# Shaping a helical minibinder against a DUF4279 domain

A tryptophan sat in a loop of our target, with a lysine and a tyrosine following it, beside a run of strands carrying both greasy and charged side chains. This was the binding site on a DUF4279 domain-containing protein from Sphaerotilaceae, and we approached it with a three-helix minibinder of 65 residues.

The target sequence: MAKSAVSIRVCGGDLEPDEITAALGSAPSMSYRKGDLISPGRSAAVWKYGMWILKASESEPADFEKQVDQLLSTLTLDFSVWRSLGQRYQVDLFCGFFMDHRNQGFTLAVPTLSALVVRGIEPGFEIYAPTPEEEAEYWAKQEGTAHKEPE

The starting binder: MTREELREALIEAARRGLIDYSIAIDLVEDYADEPDVNLTDEDKREILAEVSRAIGEYYARVFKR

This is the structural model for those sequences.
Amino acid sequence: MAKSAVSIRVCGGDLEPDEITAALGSAPSMSYRKGDLISPGRSAAVWKYGMWILKASESEPADFEKQVDQLLSTLTLDFSVWRSLGQRYQVDLFCGFFMDHRNQGFTLAVPTLSALVVRGIEPGFEIYAPTPEEEAEYWAKQEGTAHKEPE
Amino acid sequence: MTREELREALIEAARRGLIDYSIAIDLVEDYADEPDVNLTDEDKREILAEVSRAIGEYYARVFKR
Repeated sequence: MAKSAVSIRVCGGDLEPDEITAALGSAPSMSYRKGDLISPGRSAAVWKYGMWILKASESEPADFEKQVDQLLSTLTLDFSVWRSLGQRYQVDLFCGFFMDHRNQGFTLAVPTLSALVVRGIEPGFEIYAPTPEEEAEYWAKQEGTAHKEPE
Repeated sequence: MTREELREALIEAARRGLIDYSIAIDLVEDYADEPDVNLTDEDKREILAEVSRAIGEYYARVFKR
């Protein structure tokens, strides 16, 4: 079955994570400021923008509605706060969709879309095709059908 | 900082679940013209392909029981 990961992200060059936490009402899963080291002690590379990221629990099977509800249930219902953030920052939703065979899709329900729109949250999708191993496992489970990759 | 050091930092971050593909794109573009990095379009594609694999490896571990 396909799997999903969802995060709300706030991004900006002058972003102070504690200000976002105060505005939205929840601590992030991870955050960083512009100029923070990406791999402290291993590389001089730094983050070029500040980020505030709140991750939903991953879902197997994929369930974007549940994950969006989880995230939004912990955050402010003051839509003027969301509007102010969208004027200063990029506010979006990372949506990861992890396939286990070549014919899969999903639906976004109208209430979920409405909740994103009223808050100015832009959904972006990263779709991961199945690995050959994942696809072979899928077909093996269908009993008597095994999908082999061309050689 | 060199091209290889950037590449390794991004791959390591991806394997630890610290970046997604869109963040990787932004970082690659922001570093592309740094004098010690100087990425060609082919360099960008190669780094992003490796990062994509590392992200996939991270999530394979997260979803595995």

Every structure and binding outcome here came from computer prediction, not from experiment. A script chose the changes, and each mutant was built on and compared with the baseline, the best design up to that point.

## 1. G17→N/S22→K/Y59→L

We began with changes spread across the binder. The backbone of G17 hydrogen-bonded to target K55, S22 bonded to target R9 and E126, and Y59 lay against target A5 and F98.

This mutant was predicted to destabilize the complex. N17 only grazed the target, K22 kept just the backbone bond to E126, and L59 no longer reached A5. Any of these losses could have contributed, and a lysine near target R9 may also have been repelled.

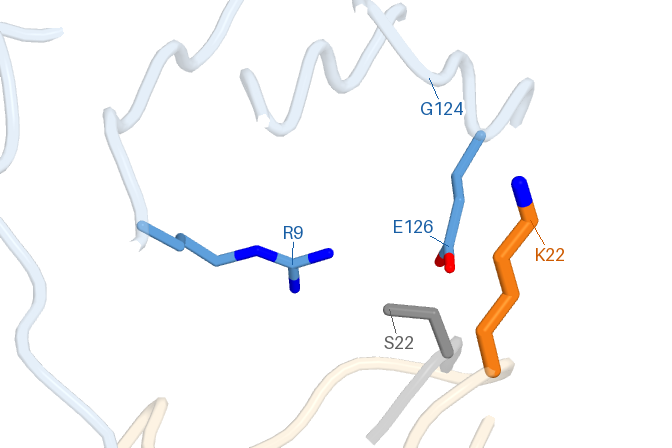
S22→K near target R9, G124 and E126, with the old side chain gray, the new one orange and target residues blue. Dashes in these pictures mark polar contacts in a single prediction; the text goes by what most predictions agree on, which may be fewer bonds.

## 2. Y59→I

Here Y59, the helix 3 aromatic covering target A5 and F98, changed alone.

The model predicted a less stable complex. Isoleucine touched F98 but missed A5, and binder F63 slid from F98 toward target E60. A short, branched side chain probably could not fill the space the ring had occupied.

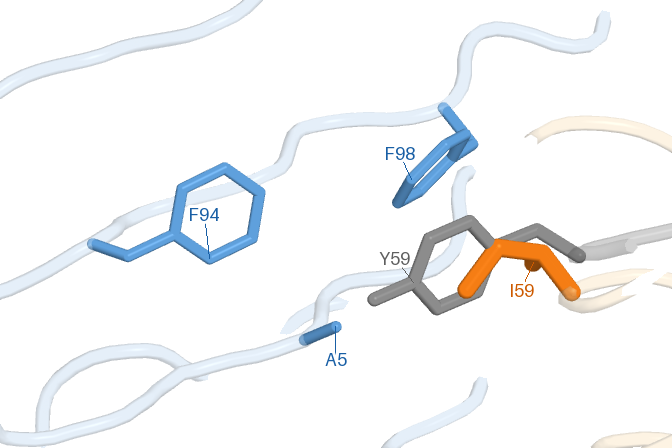
Y59→I with target A5, F94 and F98.

## 3. E5→K/E12→A/L27→V

In helix 1, E5 brushed target S43, and E12 brushed target S39 and R42. In helix 2, L27 rested on target I38, W47 and K48.

Predicted stability was essentially unchanged, so the baseline stayed. V27 let go of K48, but K5 made a backbone bond to S43 and A12 settled against R42. Binder A9 also bonded to S39, and binder I23 reached W47. Small gains and losses may have cancelled.

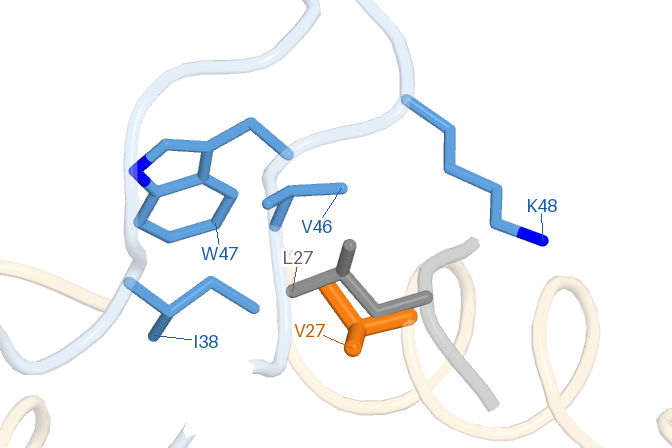
L27→V among target I38, V46, W47 and K48.

## 4. Y58→H

Binder Y58, in helix 3, made only glancing contact with target K55.

Histidine was predicted neither to stabilize nor to destabilize the complex, and was not adopted. It had no lasting contact with the target. Unlike its neighbor Y59, this tyrosine apparently had little to lose.

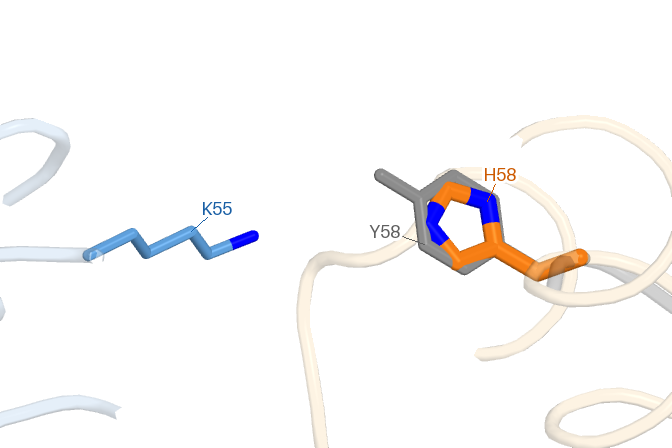
Y58→H beside target K55.

## 5. L6→F/I23→L/F63→W

L6 skimmed target A45, I23 sat on target M51, and F63, at the end of helix 3, nestled against target K3, S4, E58 and F98.

Together, the changes were predicted to destabilize the complex. W63 kept the same partners and F6 remained marginal, but L23 moved from M51 to target W47. Binder L27 and E34 both lost target K48, the latter giving up a salt bridge. Helix 2 may have been seated differently, though no one change could be blamed.

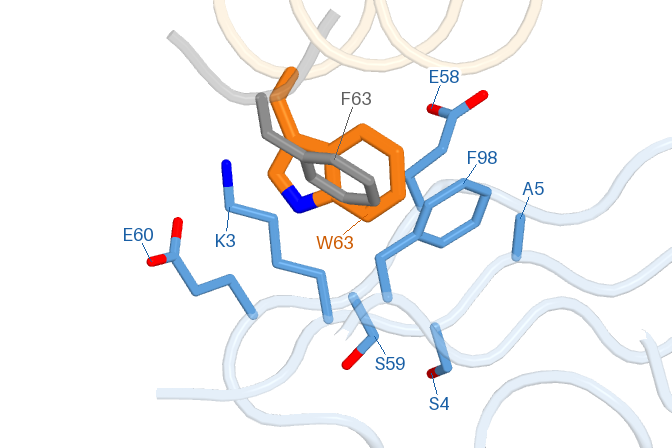
F63→W with target K3, S4, A5, E58 and F98.

## 6. I55→V/Y59→H/F63→Y

These changes all lay along helix 3, where I55 touched target Y128, and the rings of Y59 and F63 shared target F98.

Destabilization was the predicted result. V55 held on to Y128. H59 hydrogen-bonded to target E58 but left A5, Y63 left target S4 and F98, and binder V62 lost E58. The new polar bond seemingly did not repay the lost nonpolar packing.

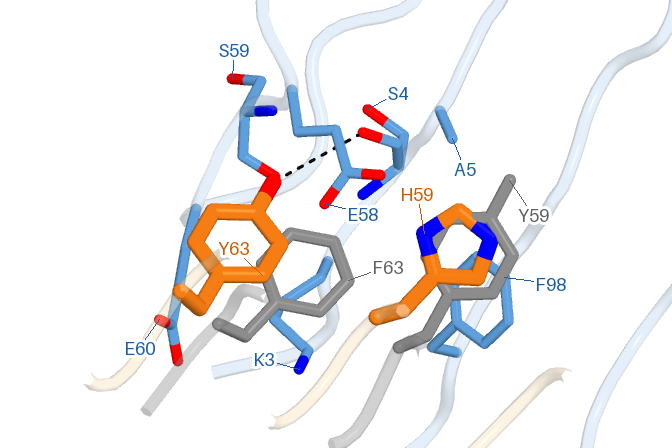
F63→Y and Y59→H near target K3, A5, E58, E60 and F98.

## 7. A13→E/L18→F/S22→I

A13 lay just within reach of target I38, and loop residue L18 leaned on target M30. S22 bonded to target R9 and E126.

The combination was predicted to destabilize the complex. Yet E13 gained packing and a hydrogen bond at target S39, and F18 stayed on M30. I22 kept its backbone bond to E126, but it placed a greasy side chain among charged groups, which was one possible cost.

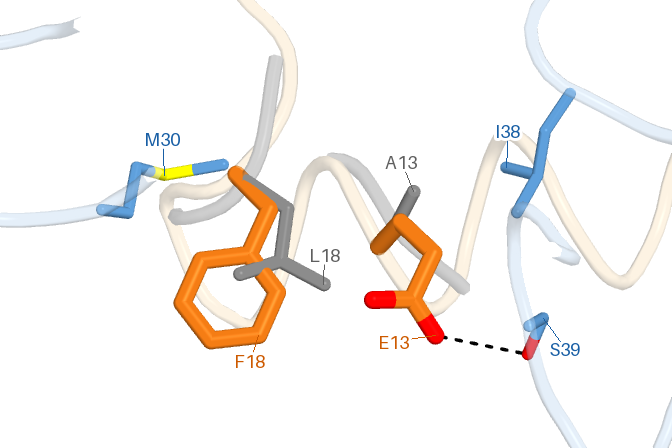
L18→F and A13→E with target M30, I38 and S39.

## 8. E5→R/Y21→D/Y59→V

E5 scarcely met target S43. Y21 lay against target E126 and bonded to it through the backbone, while Y59 covered target A5 and F98.

The prediction was severe destabilization, with no reliable binding arrangement left to inspect. An aspartate beside E126 could have been repelled, and valine at 59 probably suffered the same shortfall as isoleucine, but both explanations were conjecture.

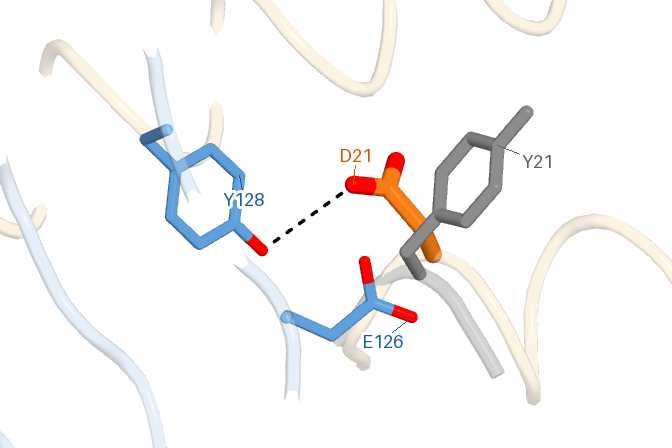
Y21→D near target E126 and Y128.

## 9. S22→N

Now S22 changed by itself. Near the start of helix 2, it had hydrogen-bonded to target R9 and, through its backbone, to target E126.

The complex was predicted to be about as stable as before, and serine stayed. Asparagine kept the backbone bond and traded R9 for a further bond to E126. So the link from position 22 to R9 looked dispensable, at least with a small polar replacement.

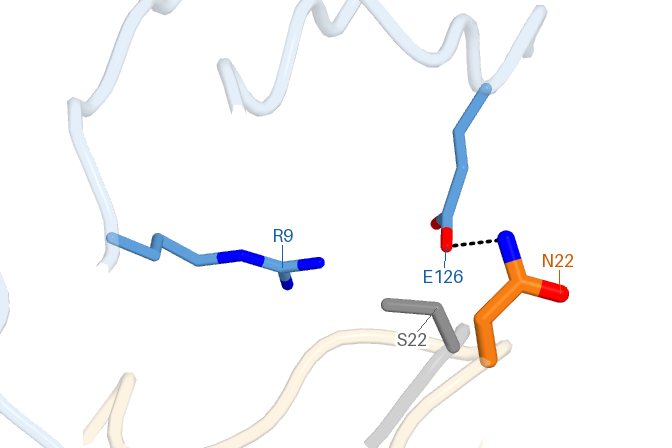
S22→N with target R9 and E126.

## 10. Y21→P

Y21, opening helix 2, offered target E126 both packing and a backbone hydrogen bond.

Proline left predicted stability about level and was not carried forward. It still packed against E126, although the backbone bonds from binder positions 21 and 22 disappeared. Proline has no amide hydrogen to donate, but it suits the start of a helix, which may have compensated.

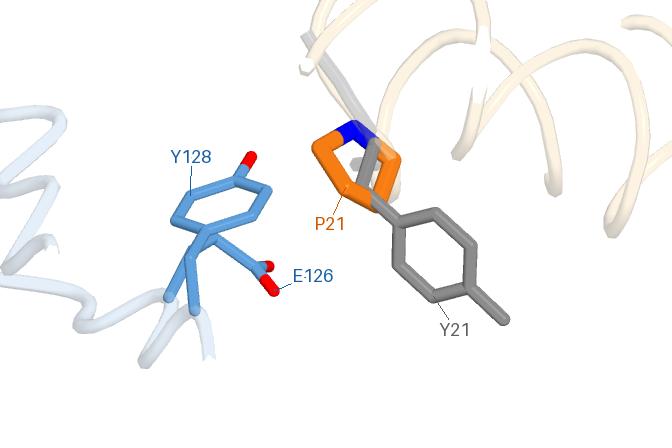
Y21→P next to target E126 and Y128.

## 11. D30→Q/Y31→V/Y59→I

In helix 2, D30 touched target K48, while Y31 packed against target A45 and K48 and hydrogen-bonded to the backbone of V46. Y59 rested on target A5 and F98.

This trio was predicted to destabilize the complex greatly, and no dependable pose emerged. Y59→I alone had done less harm, so the helix 2 changes probably added to it. Valine had neither the reach nor the hydroxyl of Y31.

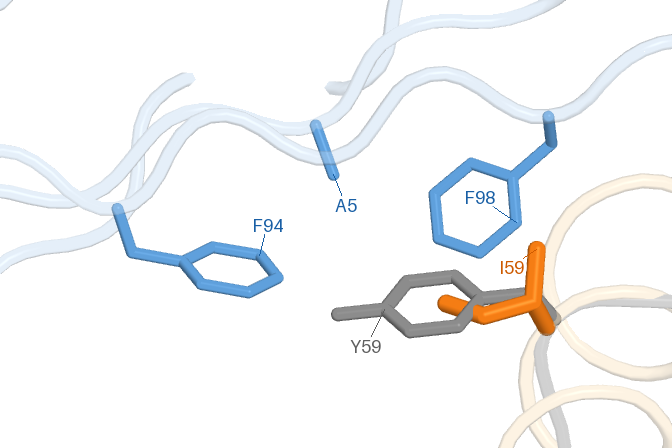
Y59→I, one of this mutant's changes, with target A5, F94 and F98.

## 12. L18→D

L18 sat in the loop between helices 1 and 2, against target M30.

Aspartate was predicted to stabilize the complex, and this mutant became the baseline. D18 still touched M30, and binder R16 now hydrogen-bonded to target S39 and the backbone of I38. The benefit may have been indirect, with aspartate settling the loop or orienting the nearby arginine.

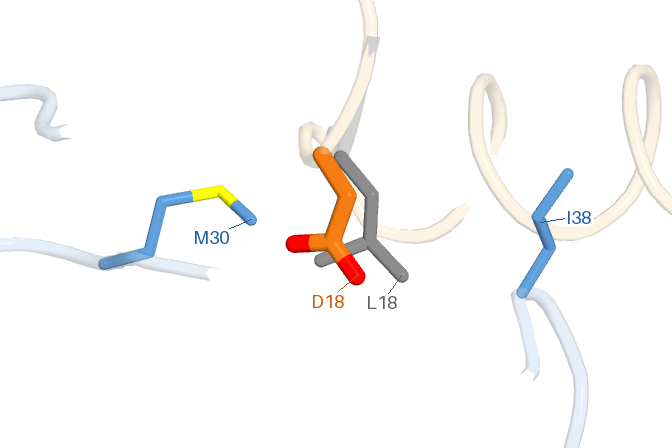
L18→D with target M30 and I38.

## 13. G17→T/D20→N/D30→N

G17 made its backbone bond to target K55, and D30 touched target K48. D20 packed against target F94 and E126 and formed a salt bridge with R9, which put it close to the negative charge of E126.

Predicted stability fell sharply. T17 still bonded to K55, N20 hydrogen-bonded to R9, and N30 remained on K48. Farther away, binder R16 lost target S39 and binder F63 lost target F98. The contacts hardly explained so large a drop; threonine may have strained a turn that needed glycine.

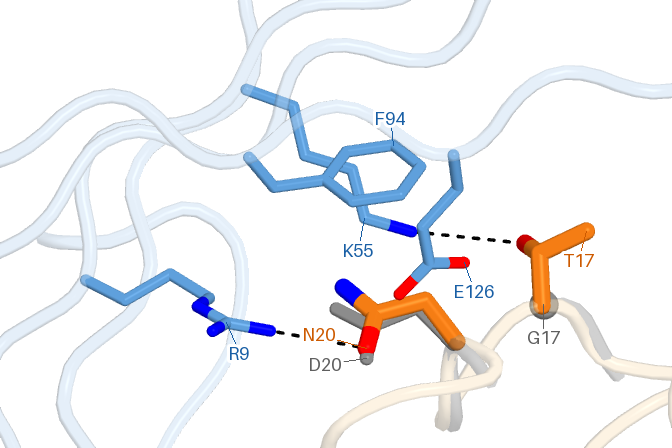
D20→N and G17→T with target R9, K55, F94 and E126.

## 14. F63→Q

In this baseline, the ring of F63 lay against target K3, E58 and F98.

Glutamine was predicted to destabilize the complex. It retained only K3, although binder Y59 picked up E58. A polar amide was probably a poor partner for the ring of F98 and the hydrocarbon stems of the charged residues.

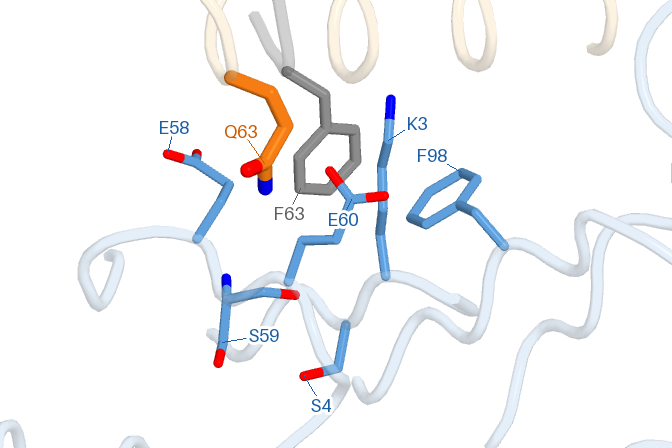
F63→Q near target K3, E58 and F98.

## 15. M1→I/R3→K/G56→K

M1 rested on target A44 and A45. Neither binder R3, in helix 1, nor G56, in helix 3, touched the target consistently.

The model predicted stabilization, and all three changes entered the baseline. I1 kept the same partners, and binder K3 stayed clear of the target. K56 lay along target Y128, hydrogen-bonded to the backbone of A129 and formed a salt bridge with E134. That made it the likeliest contributor, though it was never tested alone.

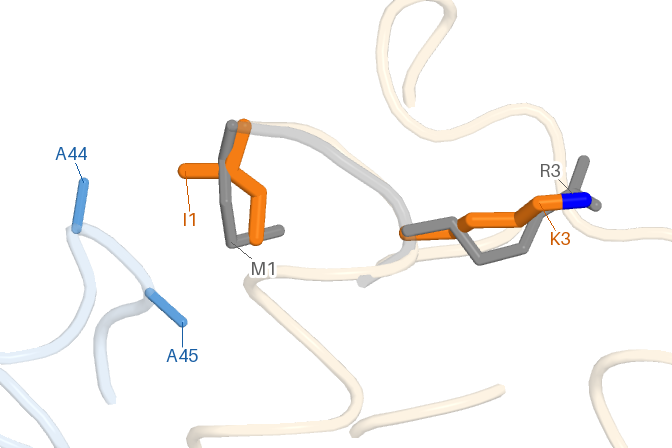
M1→I and R3→K, with target A44 and A45.

## 16. F63→M

We returned to F63, still packed against target K3, E58 and F98.

Methionine made no appreciable difference to predicted stability, so phenylalanine remained. M63 kept K3 and E58, while binder I55 and K56 took up contact with F98. Set beside glutamine, this suggested that nonpolar bulk mattered more here than an aromatic ring.

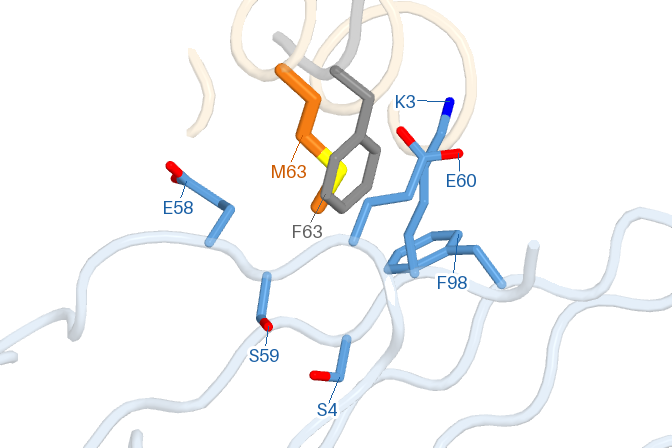
F63→M near target K3, E58 and F98.

## 17. D30→Y/Y31→M/Y59→L

By now D30 only grazed target K48 and Y49. Y31 packed on K48 and bonded to the backbone of target V46, and Y59 still covered target A5 and F98.

A large destabilization was predicted. Y30 and M31 both touched K48, but the bond to V46 was gone. L59 reached target K3, E58 and F98 while leaving A5. Losing both original tyrosines was again a plausible cause, although position 30 had also changed each time.

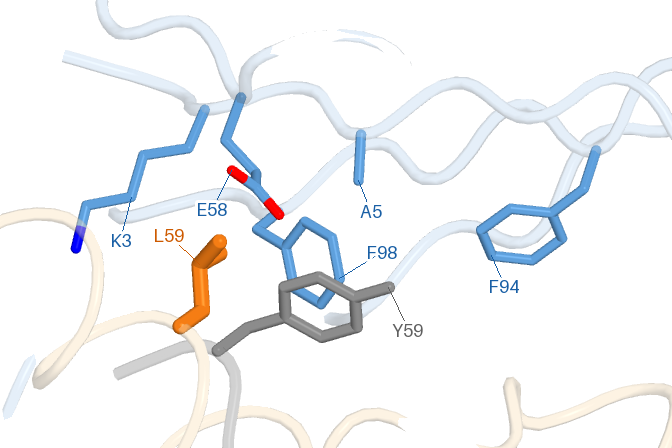
Y59→L among target K3, A5, E58, F94 and F98.

## 18. D20→S

D20 lay against target F94, attracted by its salt bridge to target R9 but repelled by nearby E126.

Serine was predicted to stabilize the complex and was kept. S20 stayed on F94 and hydrogen-bonded to both R9 and E126, while binder S22 released R9. A small hydroxyl, able to donate and accept, probably suited this mixed pair of charges. Asparagine was also neutral and had belonged to a much poorer mutant, but its companion changes clouded that comparison.

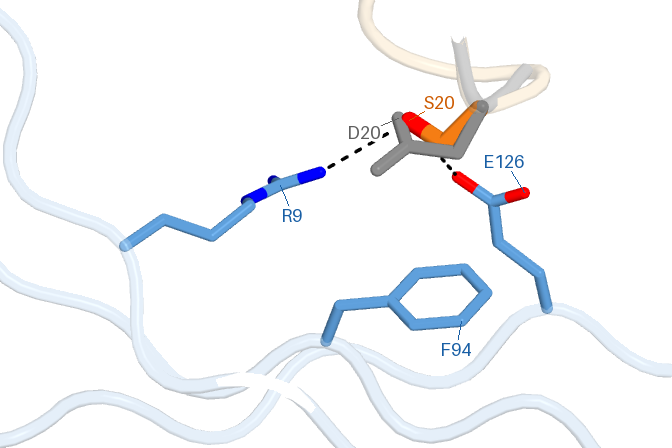
D20→S with target R9, F94 and E126.

## What this target wanted

The best design carried M1→I/R3→K/L18→D/D20→S/G56→K. It had a confidently modelled interface and was predicted to form a far more stable complex than the starting binder.

Its sequence: ITKEELREALIEAARRGDISYSIAIDLVEDYADEPDVNLTDEDKREILAEVSRAIKEYYARVFKR

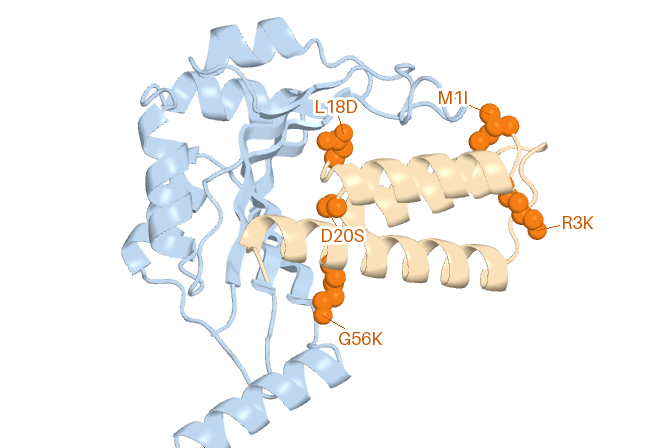
The final complex, with the target pale blue, the binder pale orange and side chains that differed from the start as orange spheres.

Along helix 3, the predictions favored tyrosine at 59, spanning target A5 and F98, and phenylalanine or methionine at 63. Lysine at 56, reaching target Y128, A129 and E134, was favored as part of a group of changes.

In the loop after helix 1, they favored aspartate at 18 and serine at 20, between target R9 and E126, with serine or asparagine close by at 22. Around the target's tryptophan loop, the best design kept nonpolar I19 and L27 on W47, Y31 bonded to the backbone of V46, and E34 paired with K48.

The predictions argued against shortening position 59 or putting glutamine at 63. Less certainly, since these changes always came with others, they also argued against replacing G17 or Y31, and against an acid at 21 beside target E126.